# Building a Helical Binder Against a Mixed Greasy and Polar Strand Surface

A protein surface made mostly of β-strands poses an awkward chemical problem. This site on bacterial mannose-1-phosphate guanylyltransferase 1 offers isoleucines, valines and aromatic rings, which favor greasy partners, but scatters charged and amide side chains among them. A binder must cover the first group without stranding the second. All structures and binding outcomes below come from computation; nothing here was measured.

Target sequence: MKSIINKPWGSYTVIENGKDYVVKKLIIKTNEKTSLQSHDYRSEHWIIVQGIAEVTINKETKTIRANENIFIPTKAKHRIANQHNEDLVIIEIWYGKRLEEKDIIRYDDKYNRVTE

Starting binder, 74 residues: GDDDDDDDAGESRRERRLRLIIRLARAIARVYRRNDGRSPERIPEEAQAPLRAAAAGDEAAFDRLLRRFERLRQ

A model of the two together, with the target as the first chain:
């Protein structure tokens, strides 16, 4: 059974918790975006299921589309944004030996959560 | 419908794709575990072939190449 966790930009569901990995499904609503953030103890891998994403990694921004994927190294600043008129659905995979929700540094946040 | 028997077996095409992604994540995690002391910079080279098949929307190739990748990480 999977619980939906609501966030200001949409929602996520934890699909699988395994040894040294976590699989999540994220839904990012039209005109919403995650904070610009980094993680000390995990890398992330994003696979686009539906929609078009504007993805920032460090100082570079690119557009990725359904069925494409992108890797986010440990400590890299990253953000995903939905600038389009359909839900952006991604599978977000965490890799690491210490996978905690509190492992986050926010640098810029539309929803004022930088000190969290 | 022509593919309803898959749903009767309890797994849709979307569910099967998610299961393949979970298997891929598990296999990739094993590679990172074995590379102690190295910073992960990219997806392991051996995972690139199944990822390209997934990006092309070719689920049969994704499954086949993922099984090959899993055997290499045995």
């Amino acid at each position: 059974m999977k619980s939906i966790i609501n966030k200001p930009w949409g929602s996520y569901t934890v699909i699988e918790n395994g040894k040294d990995y976590v699989v999540k499904k994220l839904i990012i609503k039209t005109n919403e975006k995650t904070s610009l953030q980094s993680h000390d103890y995990r890398s992330e891998h994003w696979i686009i299921v539906q929609g078009i994403a504007e993805v920032t990694i460090n100082k570079e921004t690119k557009t990725i589309r359904a069925n494409e994927n992108i890797f986010i190294p440990t400590k890299a600043k990253h953000r995903i944004a939905n600038q389009h008129n359909e839900d952006l659905v991604i599978i977000e995979i965490w890799y690491g030996k210490r996978l905690e929700e509190k492992d986050i540094i926010r640098y810029d946040d539309k929803y004022n959560r930088v000190t969290e | 419908g022509d593919d309803d028997d898959d749903d009767d077996a309890g797994e849709s095409r979307r569910e099967r794709r998610l299961r393949l992604i979970i298997r891929l994540a598990r296999a990739i995690a094993r590679v990172y575990r074995r590379n102690d002391g190295r910073s992960p910079e990219r997806i392991p080279e051996e995972a690139q072939a199944p990822l390209r098949a997934a990006a092309a929307g070719d689920e049969a190739a994704f499954d086949r190449l993922l099984r090959r990748f899993e055997r290499l990480r045995q």

The target's greasy residues include I15, I47, V49, I91 and I93, with aromatic Y21, F71 and Y95. Its polar ones include E16, K19, K25, H45, Q50, N67 and N69. In the starting model, binder helix 1 supplies I21, I22, A25, A29, Y32 and R33, while helix 2 adds I43. Each variant below is compared with the baseline, the best design so far, which changes only where the text says so.

**Variant 1.** The replacement is I to E at position 43, on helix 2. It is strongly disfavored by the calculation, so the baseline stays. The baseline's I43 rests against target H45 and F71; with E43 the model finds no trustworthy placement for the binder. A likely reason is that a charged side chain is a poor partner for the ring of F71.

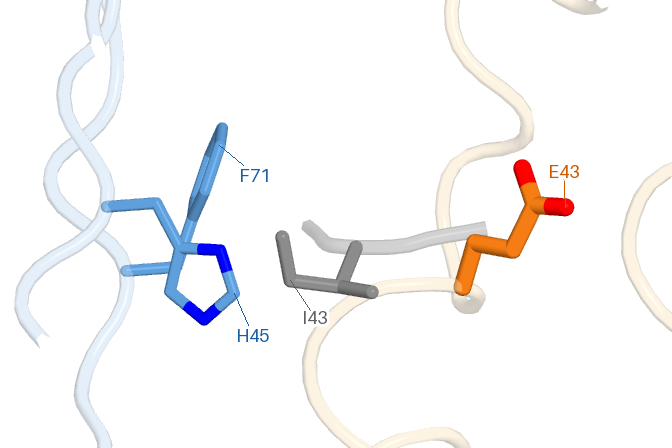
Close-up of I43E, with the old side chain gray, the new one orange, and target residues H45 and F71 blue. Only one of the repeated predictions is pictured each time, with dashes for its possible hydrogen bonds; only those that persist from model to model count as bonds in the text.

**Variant 2.** Here R becomes M at position 26, on helix 1. The change is predicted to be neutral, and the baseline is kept. R26 makes only slight contact with target E16, whereas M26 settles against it, and binder L18 gains contact with I91. Methionine brings no charge to pair with E16, which may offset the added contact.

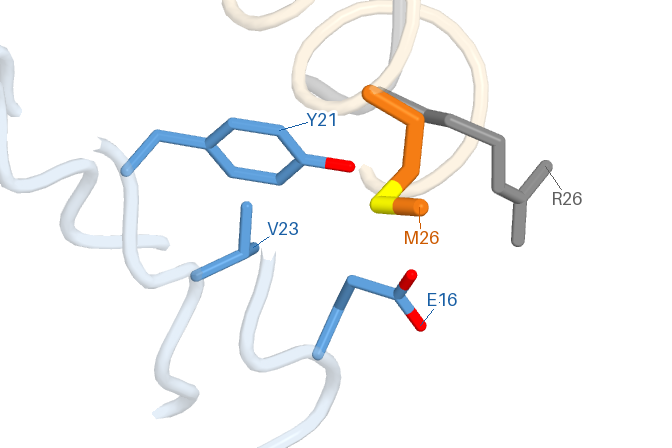
Close-up of R26M near target residues E16, Y21 and V23.

**Variant 3.** Four replacements arrive together: R to L at position 17, L to A at 18, A to Q at 25, and L to G at 51. The set is predicted to be highly deleterious and is not carried forward. In the baseline, A25 sits on target I93, while the other three make marginal contacts with N67, I91, H45 and N69. The new model has no reliable pose. Two leucines are cut down, which probably costs greasy surface, but the set cannot show which change matters most.

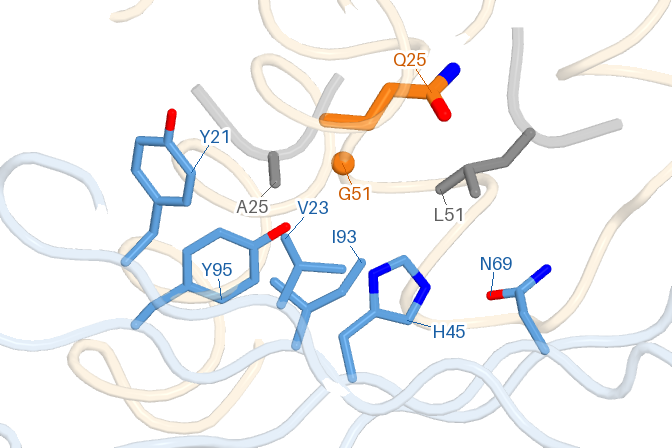
Close-up of A25Q and L51G, with target residues Y21, V23, H45, N69, I93 and Y95.

**Variant 4.** A alone becomes Y at position 25, on helix 1. The modelled interaction gets much weaker, and the baseline stands. Y25 actually touches more of the target than A25 did, reaching H45 and I47 as well as I93. Binder L18 gains I91 while I21 loses it. The ring is probably too large for this position, so more contact does not mean better predicted binding.

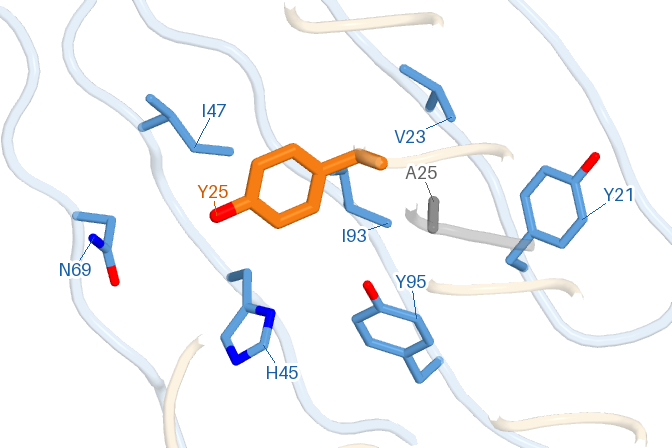
Close-up of A25Y, with target residues Y21, V23, H45, I47, N69, I93 and Y95.

**Variant 5.** At position 22, on helix 1, I gives way to E. This replacement is predicted to be beneficial and becomes part of the baseline. Both side chains lie against target I15, so the local contact does not explain the gain. Elsewhere, binder P40 reaches F71, P44 reaches H45 and L51 reaches I47, while I43 loses H45. Those extra contacts may contribute, though why this edit should bring them is unclear.

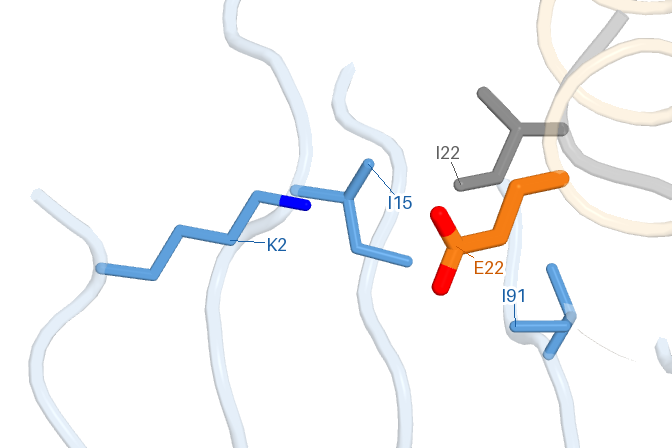
Close-up of I22E near target residues K2, I15 and I91.

**Variant 6.** The same position changes again, E to N at 22. The calculation sees no real difference, and E22 remains in the baseline. N22 leaves I15 and hydrogen-bonds to target K25 as the binder shifts. R17 gains a hydrogen bond to Q50, and I21 gains K25 and V89, but contacts from L18 to V49, I21 to I47 and A25 to I93 disappear. New polar contacts seem to be paid for with greasy ones.

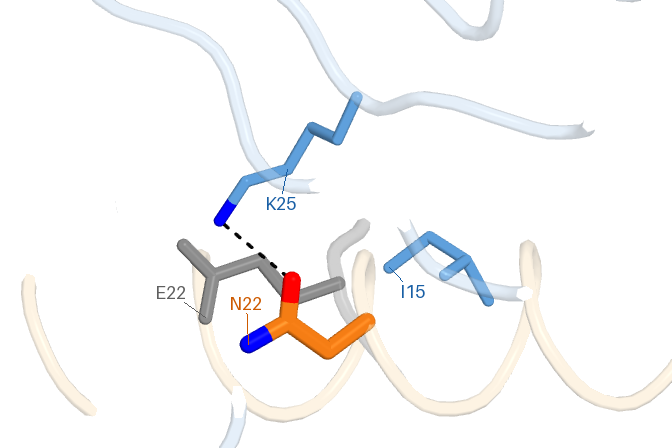
Close-up of E22N, with target residues I15 and K25.

**Variant 7.** This set combines A to S at position 9, L to Y at 18, A to G at 25, and A to G at 29. It is expected to enhance affinity, and all four replacements join the baseline. S9, like A9, has no lasting target contact. Y18 trades K25 and V49 for I27, and the two glycines touch the target only lightly where the alanines had met I93 and Y21. The pose shifts: R17 bonds to Q50, and I21 and E22 meet K25, but I21 loses I47 and R26 loses its salt bridge with E16. Smaller residues at 25 and 29 may allow a closer fit, although no single edit can be credited.

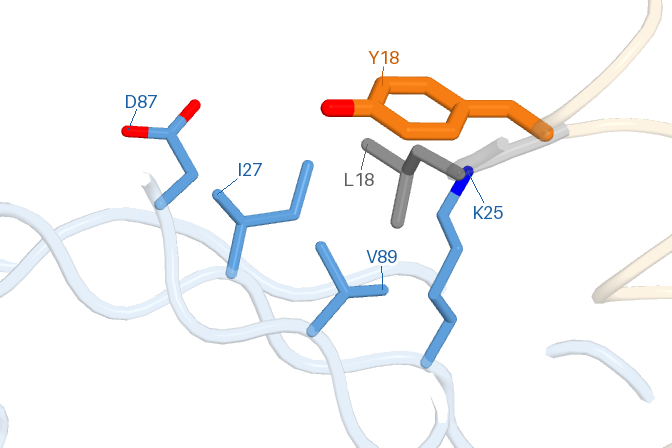
Close-up of L18Y, with target residues K25, I27, D87 and V89.

**Variant 8.** A becomes W at position 54, on helix 2. The replacement is strongly disfavored, leaving the baseline unchanged. A54 only grazes target V49, while the W54 side chain hydrogen-bonds to V49's backbone. R26 regains E16 and Y32 bonds to H45, yet R17 loses its bond to Q50 and L51 loses V49 and N67. The bulk of tryptophan probably disturbs these neighbors.

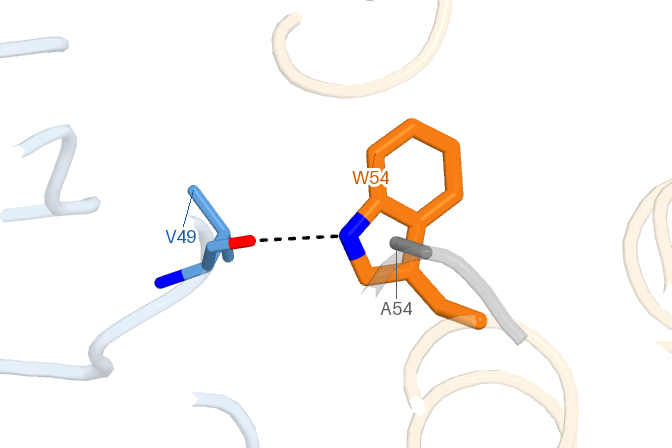
Close-up of A54W beside target residue V49.

**Variant 9.** Four changes are made at once: I to V at position 28, R to S at 38, E to V at 41, and A to V at 55. Together they are predicted to be severely deleterious, and none is kept. V28 holds I93 but loses I47, S38 loses a faint contact with Y95, and V41 mostly lets go of F71. V55 keeps A66 and N67. R26 meets E16 and P40 meets F71, but Y32 loses I93, R33 loses its salt bridge with E16, and binder S39 loses a hydrogen bond to target S43. The shorter side chain at 28 may cost greasy contact; the separate contributions remain unknown.

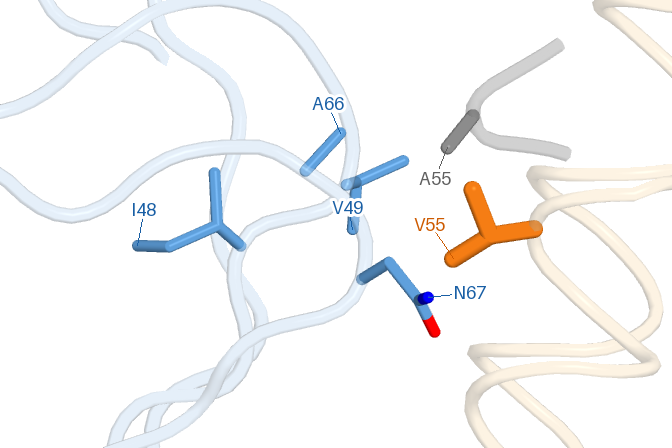
Close-up of A55V, with target residues I48, V49, A66 and N67.

**Variant 10.** R to Q at position 19, L to I at 24, Y to N at 32, and L to Y at 51 are tested together. The modelled interaction is much weaker, and the baseline survives. R19 has no steady target contact, but L24 covers I91, Y32 meets Y21, I93 and Y95, and L51 meets I47, V49 and N67. No dependable pose remains. Losing the aromatic ring at 32 is a plausible cause, unproven within this set.

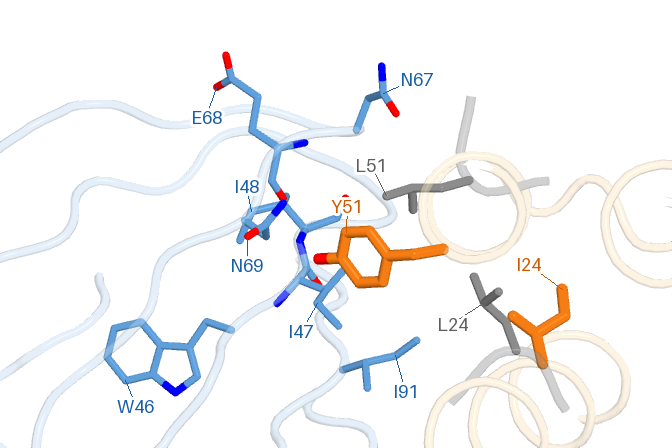
Close-up of L51Y and L24I, with target residues W46, I47, I48, N67, E68, N69 and I91.

**Variant 11.** The replacements are L to W at position 24, R to I at 33, and R to W at 38. The combination is expected to reduce affinity sharply, so the baseline stays. W24 adds I47 to the existing I91 contact, and W38 finds no lasting partner. I33 keeps Y21 and gains Y95, but gives up R33's salt bridge with E16 and hydrogen bond to Y21. P40 and R52 gain contacts with H45 and N67, while I21, I28 and S39 lose K25, I47 and S43. Isoleucine's lack of charge at 33 may hurt, but the other edits confound the test.

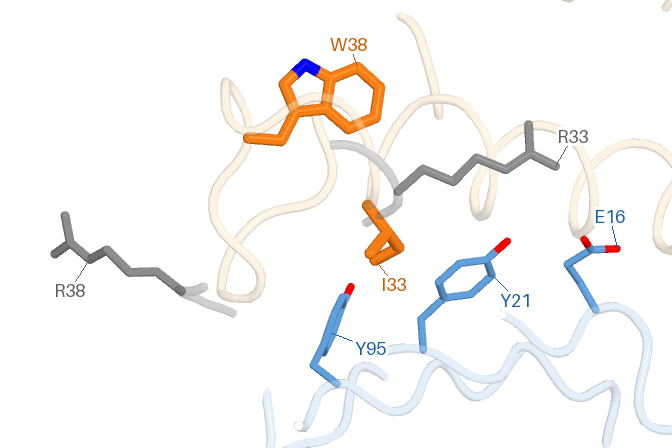
Close-up of R33I and R38W, with target residues E16, Y21 and Y95.

**Variant 12.** L is replaced by Q at position 20, on helix 1. The prediction is neutral, and L20 stays in the baseline. Neither side chain makes a steady target contact; the only recorded gain is binder R52 against N67. With no partner at this position, a change in polarity probably has little to act on.

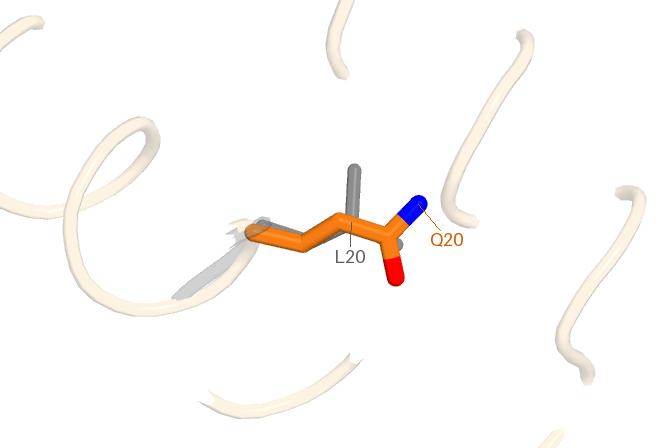
Close-up of L20Q, where no target residue is close enough to be drawn.

**Variant 13.** E to V at position 22, P to T at 44, and E to Q at 59 come as a group. The group is favored by the calculation, and all three enter the baseline. V22 keeps I15 but drops E22's contact and salt bridge with K25. T44, formerly a proline without steady contact, meets H45 and N69, and its backbone hydrogen-bonds to N69. Q59 touches nothing steadily. In the shifted pose, R14 bonds to Q50 while R17 exchanges Q50 for N67 and V49's backbone; Y18 loses I27 and I21 loses K25. The added polar contacts may outweigh the lost salt bridge, though the edits are not separated.

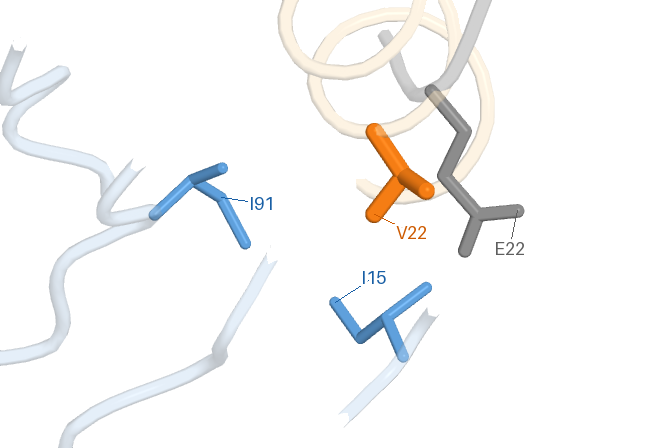
Close-up of E22V, with target residues I15 and I91.

**Variant 14.** Only position 32 changes, from Y to V on helix 1. The replacement is predicted to be highly deleterious, and Y32 is retained. Y32 touches H45, F71 and Y95, and hydrogen-bonds to H45 and, through its backbone, to Y95. V32 keeps only contact with Y95. Valine has neither an aromatic ring nor a hydroxyl, which fits the loss.

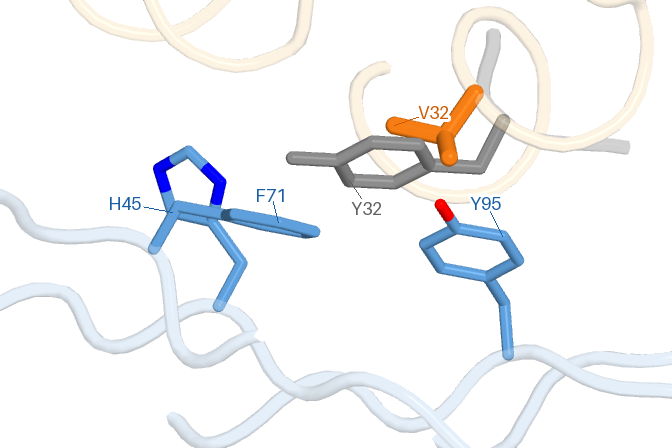
Close-up of Y32V, with target residues H45, F71 and Y95.

**Variant 15.** G becomes L at position 29, on helix 1. The calculation disfavors it, plainly though less drastically than some changes above, and G29 stays. L29 presses on Y21, I93 and Y95, where glycine made only light contact, and R33 gains a salt bridge with D20. Against that, R14 loses its bond to Q50, R26 loses contact with E16, and R30 leaves Y21. Leucine's added size probably disrupts surrounding polar contacts.

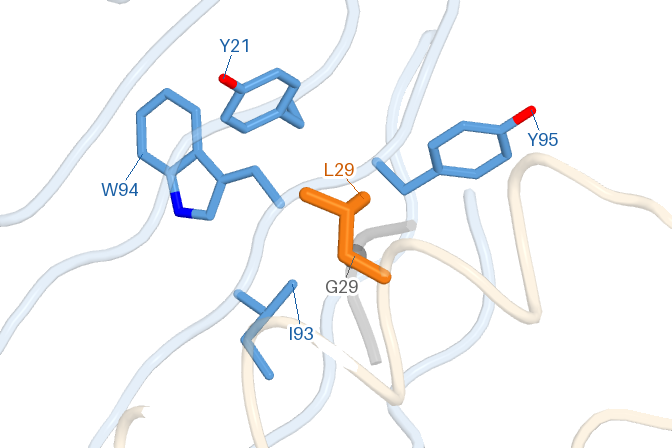
Close-up of G29L, with target residues Y21, I93, W94 and Y95.

**Variant 16.** This variant carries Y to I at position 18, V to I at 22, R to E at 30, and T to L at 44. It is predicted to be far weaker, and the baseline is unchanged. I18 swaps K25 for V49, I22 adds V23 to I15, and E30 stays against Y21. L44 gains F71 but loses N69, including the backbone hydrogen bond. The pose moves: I21, I28 and E41 pick up I91, Y95 and F71, while L24 loses I47 and I28 loses both H45 and I47. Leucine's nonpolar side chain may suit the area near N69 poorly, but the charge reversal at 30 is another candidate.

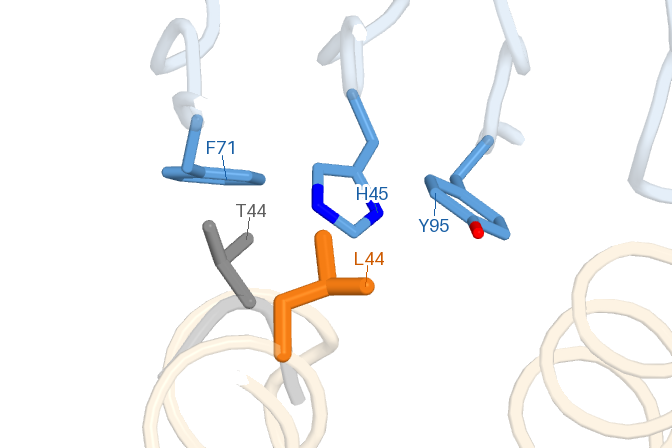
Close-up of T44L, with target residues H45, F71 and Y95.

**Variant 17.** R to I at position 17, T to N at 44, and L to W at 51 are introduced together. The set is strongly disfavored and is set aside. The R17 side chain bonds to N67 and V49's backbone, T44 meets H45 and N69, and L51 covers I47, N67 and E68. The altered binder has no convincing pose. Isoleucine cannot replace arginine's hydrogen bonds, a likely but not isolated part of the loss.

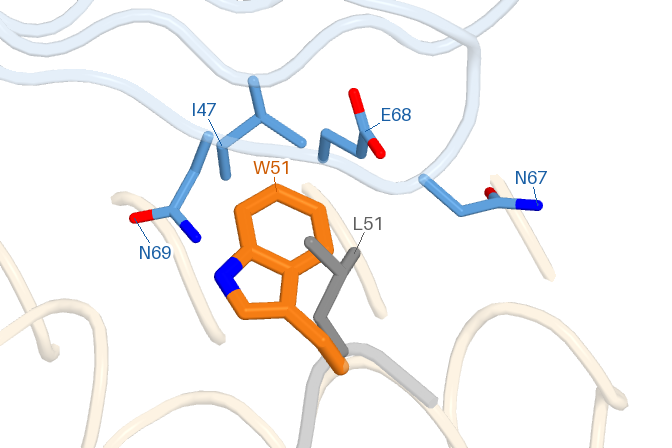
Close-up of L51W, with target residues I47, N67, E68 and N69.

**Variant 18.** The replacements are R to K at position 33, T to S at 44, A to Q at 47, and A to D at 55. Predicted binding falls sharply, and the baseline holds. R33 meets K19 and Y21, T44 meets H45 and N69, A47 barely reaches N69, and A55 rests on N67. Again, the model gives no credible placement. Lysine preserves charge and serine preserves a hydroxyl, so the contacts alone do not identify the damaging change.

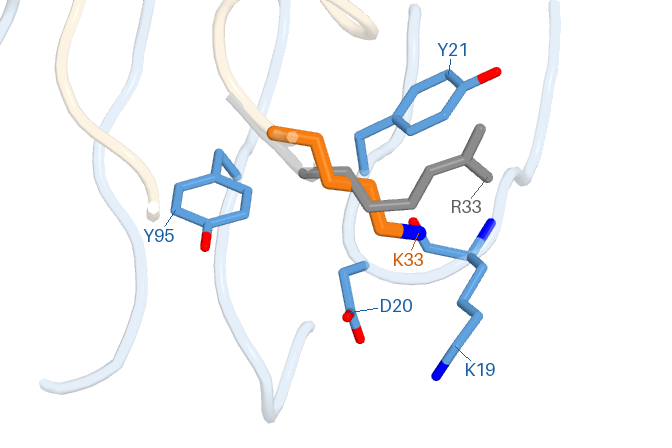
Close-up of R33K, with target residues K19, D20, Y21 and Y95.

The overall best design is the one from variant 13, predicted to bind far better than the starting binder:

Final binder: GDDDDDDDSGESRRERRYRLIVRLGRAIGRVYRRNDGRSPERITEEAQAPLRAAAAGDQAAFDRLLRRFERLRQ

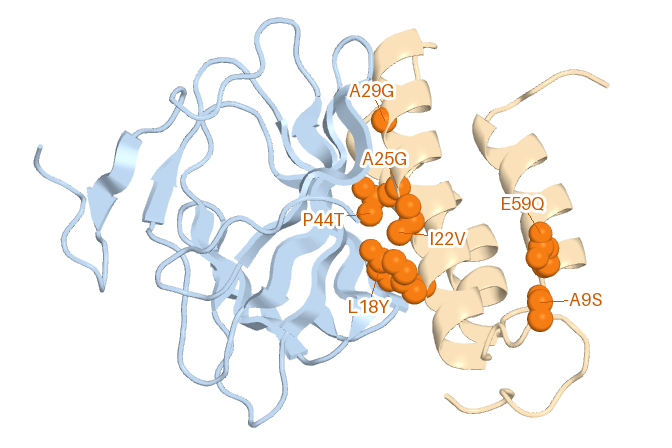
The whole final complex, with the target pale blue, the binder pale orange, and side chains that differ from the start shown as orange spheres.

## What this target wants from a binder

The predictions favor a greasy helix 1 flanked by well-placed polar groups. In the final model, I21, L24 and I28 cover target I47, with I21 also reaching V49 and I28 reaching H45. L51 adds helix 2 contact with I47. Every tested change at 24, 28 or 51 falls in a losing set, so keeping these residues is sensible, though their individual importance is unproven.

The clearest single-residue lessons are to keep Y32, which serves H45, F71 and Y95, and to avoid a negative charge at position 43. Position 25 should stay small: tyrosine alone is strongly disfavored there. Glycine at 29 is favored over leucine, and tryptophan at 54 should be avoided.

Arginines at 14 and 17 serve Q50, N67 and the backbone of V49, while R26 pairs with E16 and R33 meets K19 and Y21. Losing R17 or R33 occurs only in losing groups, so caution is warranted, not certainty. R26M was neutral in an early baseline, before the final salt bridge was present.

Threonine at 44 belongs to a winning set, and leucine, asparagine and serine there all appear in losing ones; none of these tests isolates it. Position 22 is more tolerant: glutamate improved on isoleucine, asparagine matched glutamate, and valine arrived in a favorable group. The broadest lesson is to judge a replacement by the whole interface, since several that gained local contacts were still predicted to weaken binding.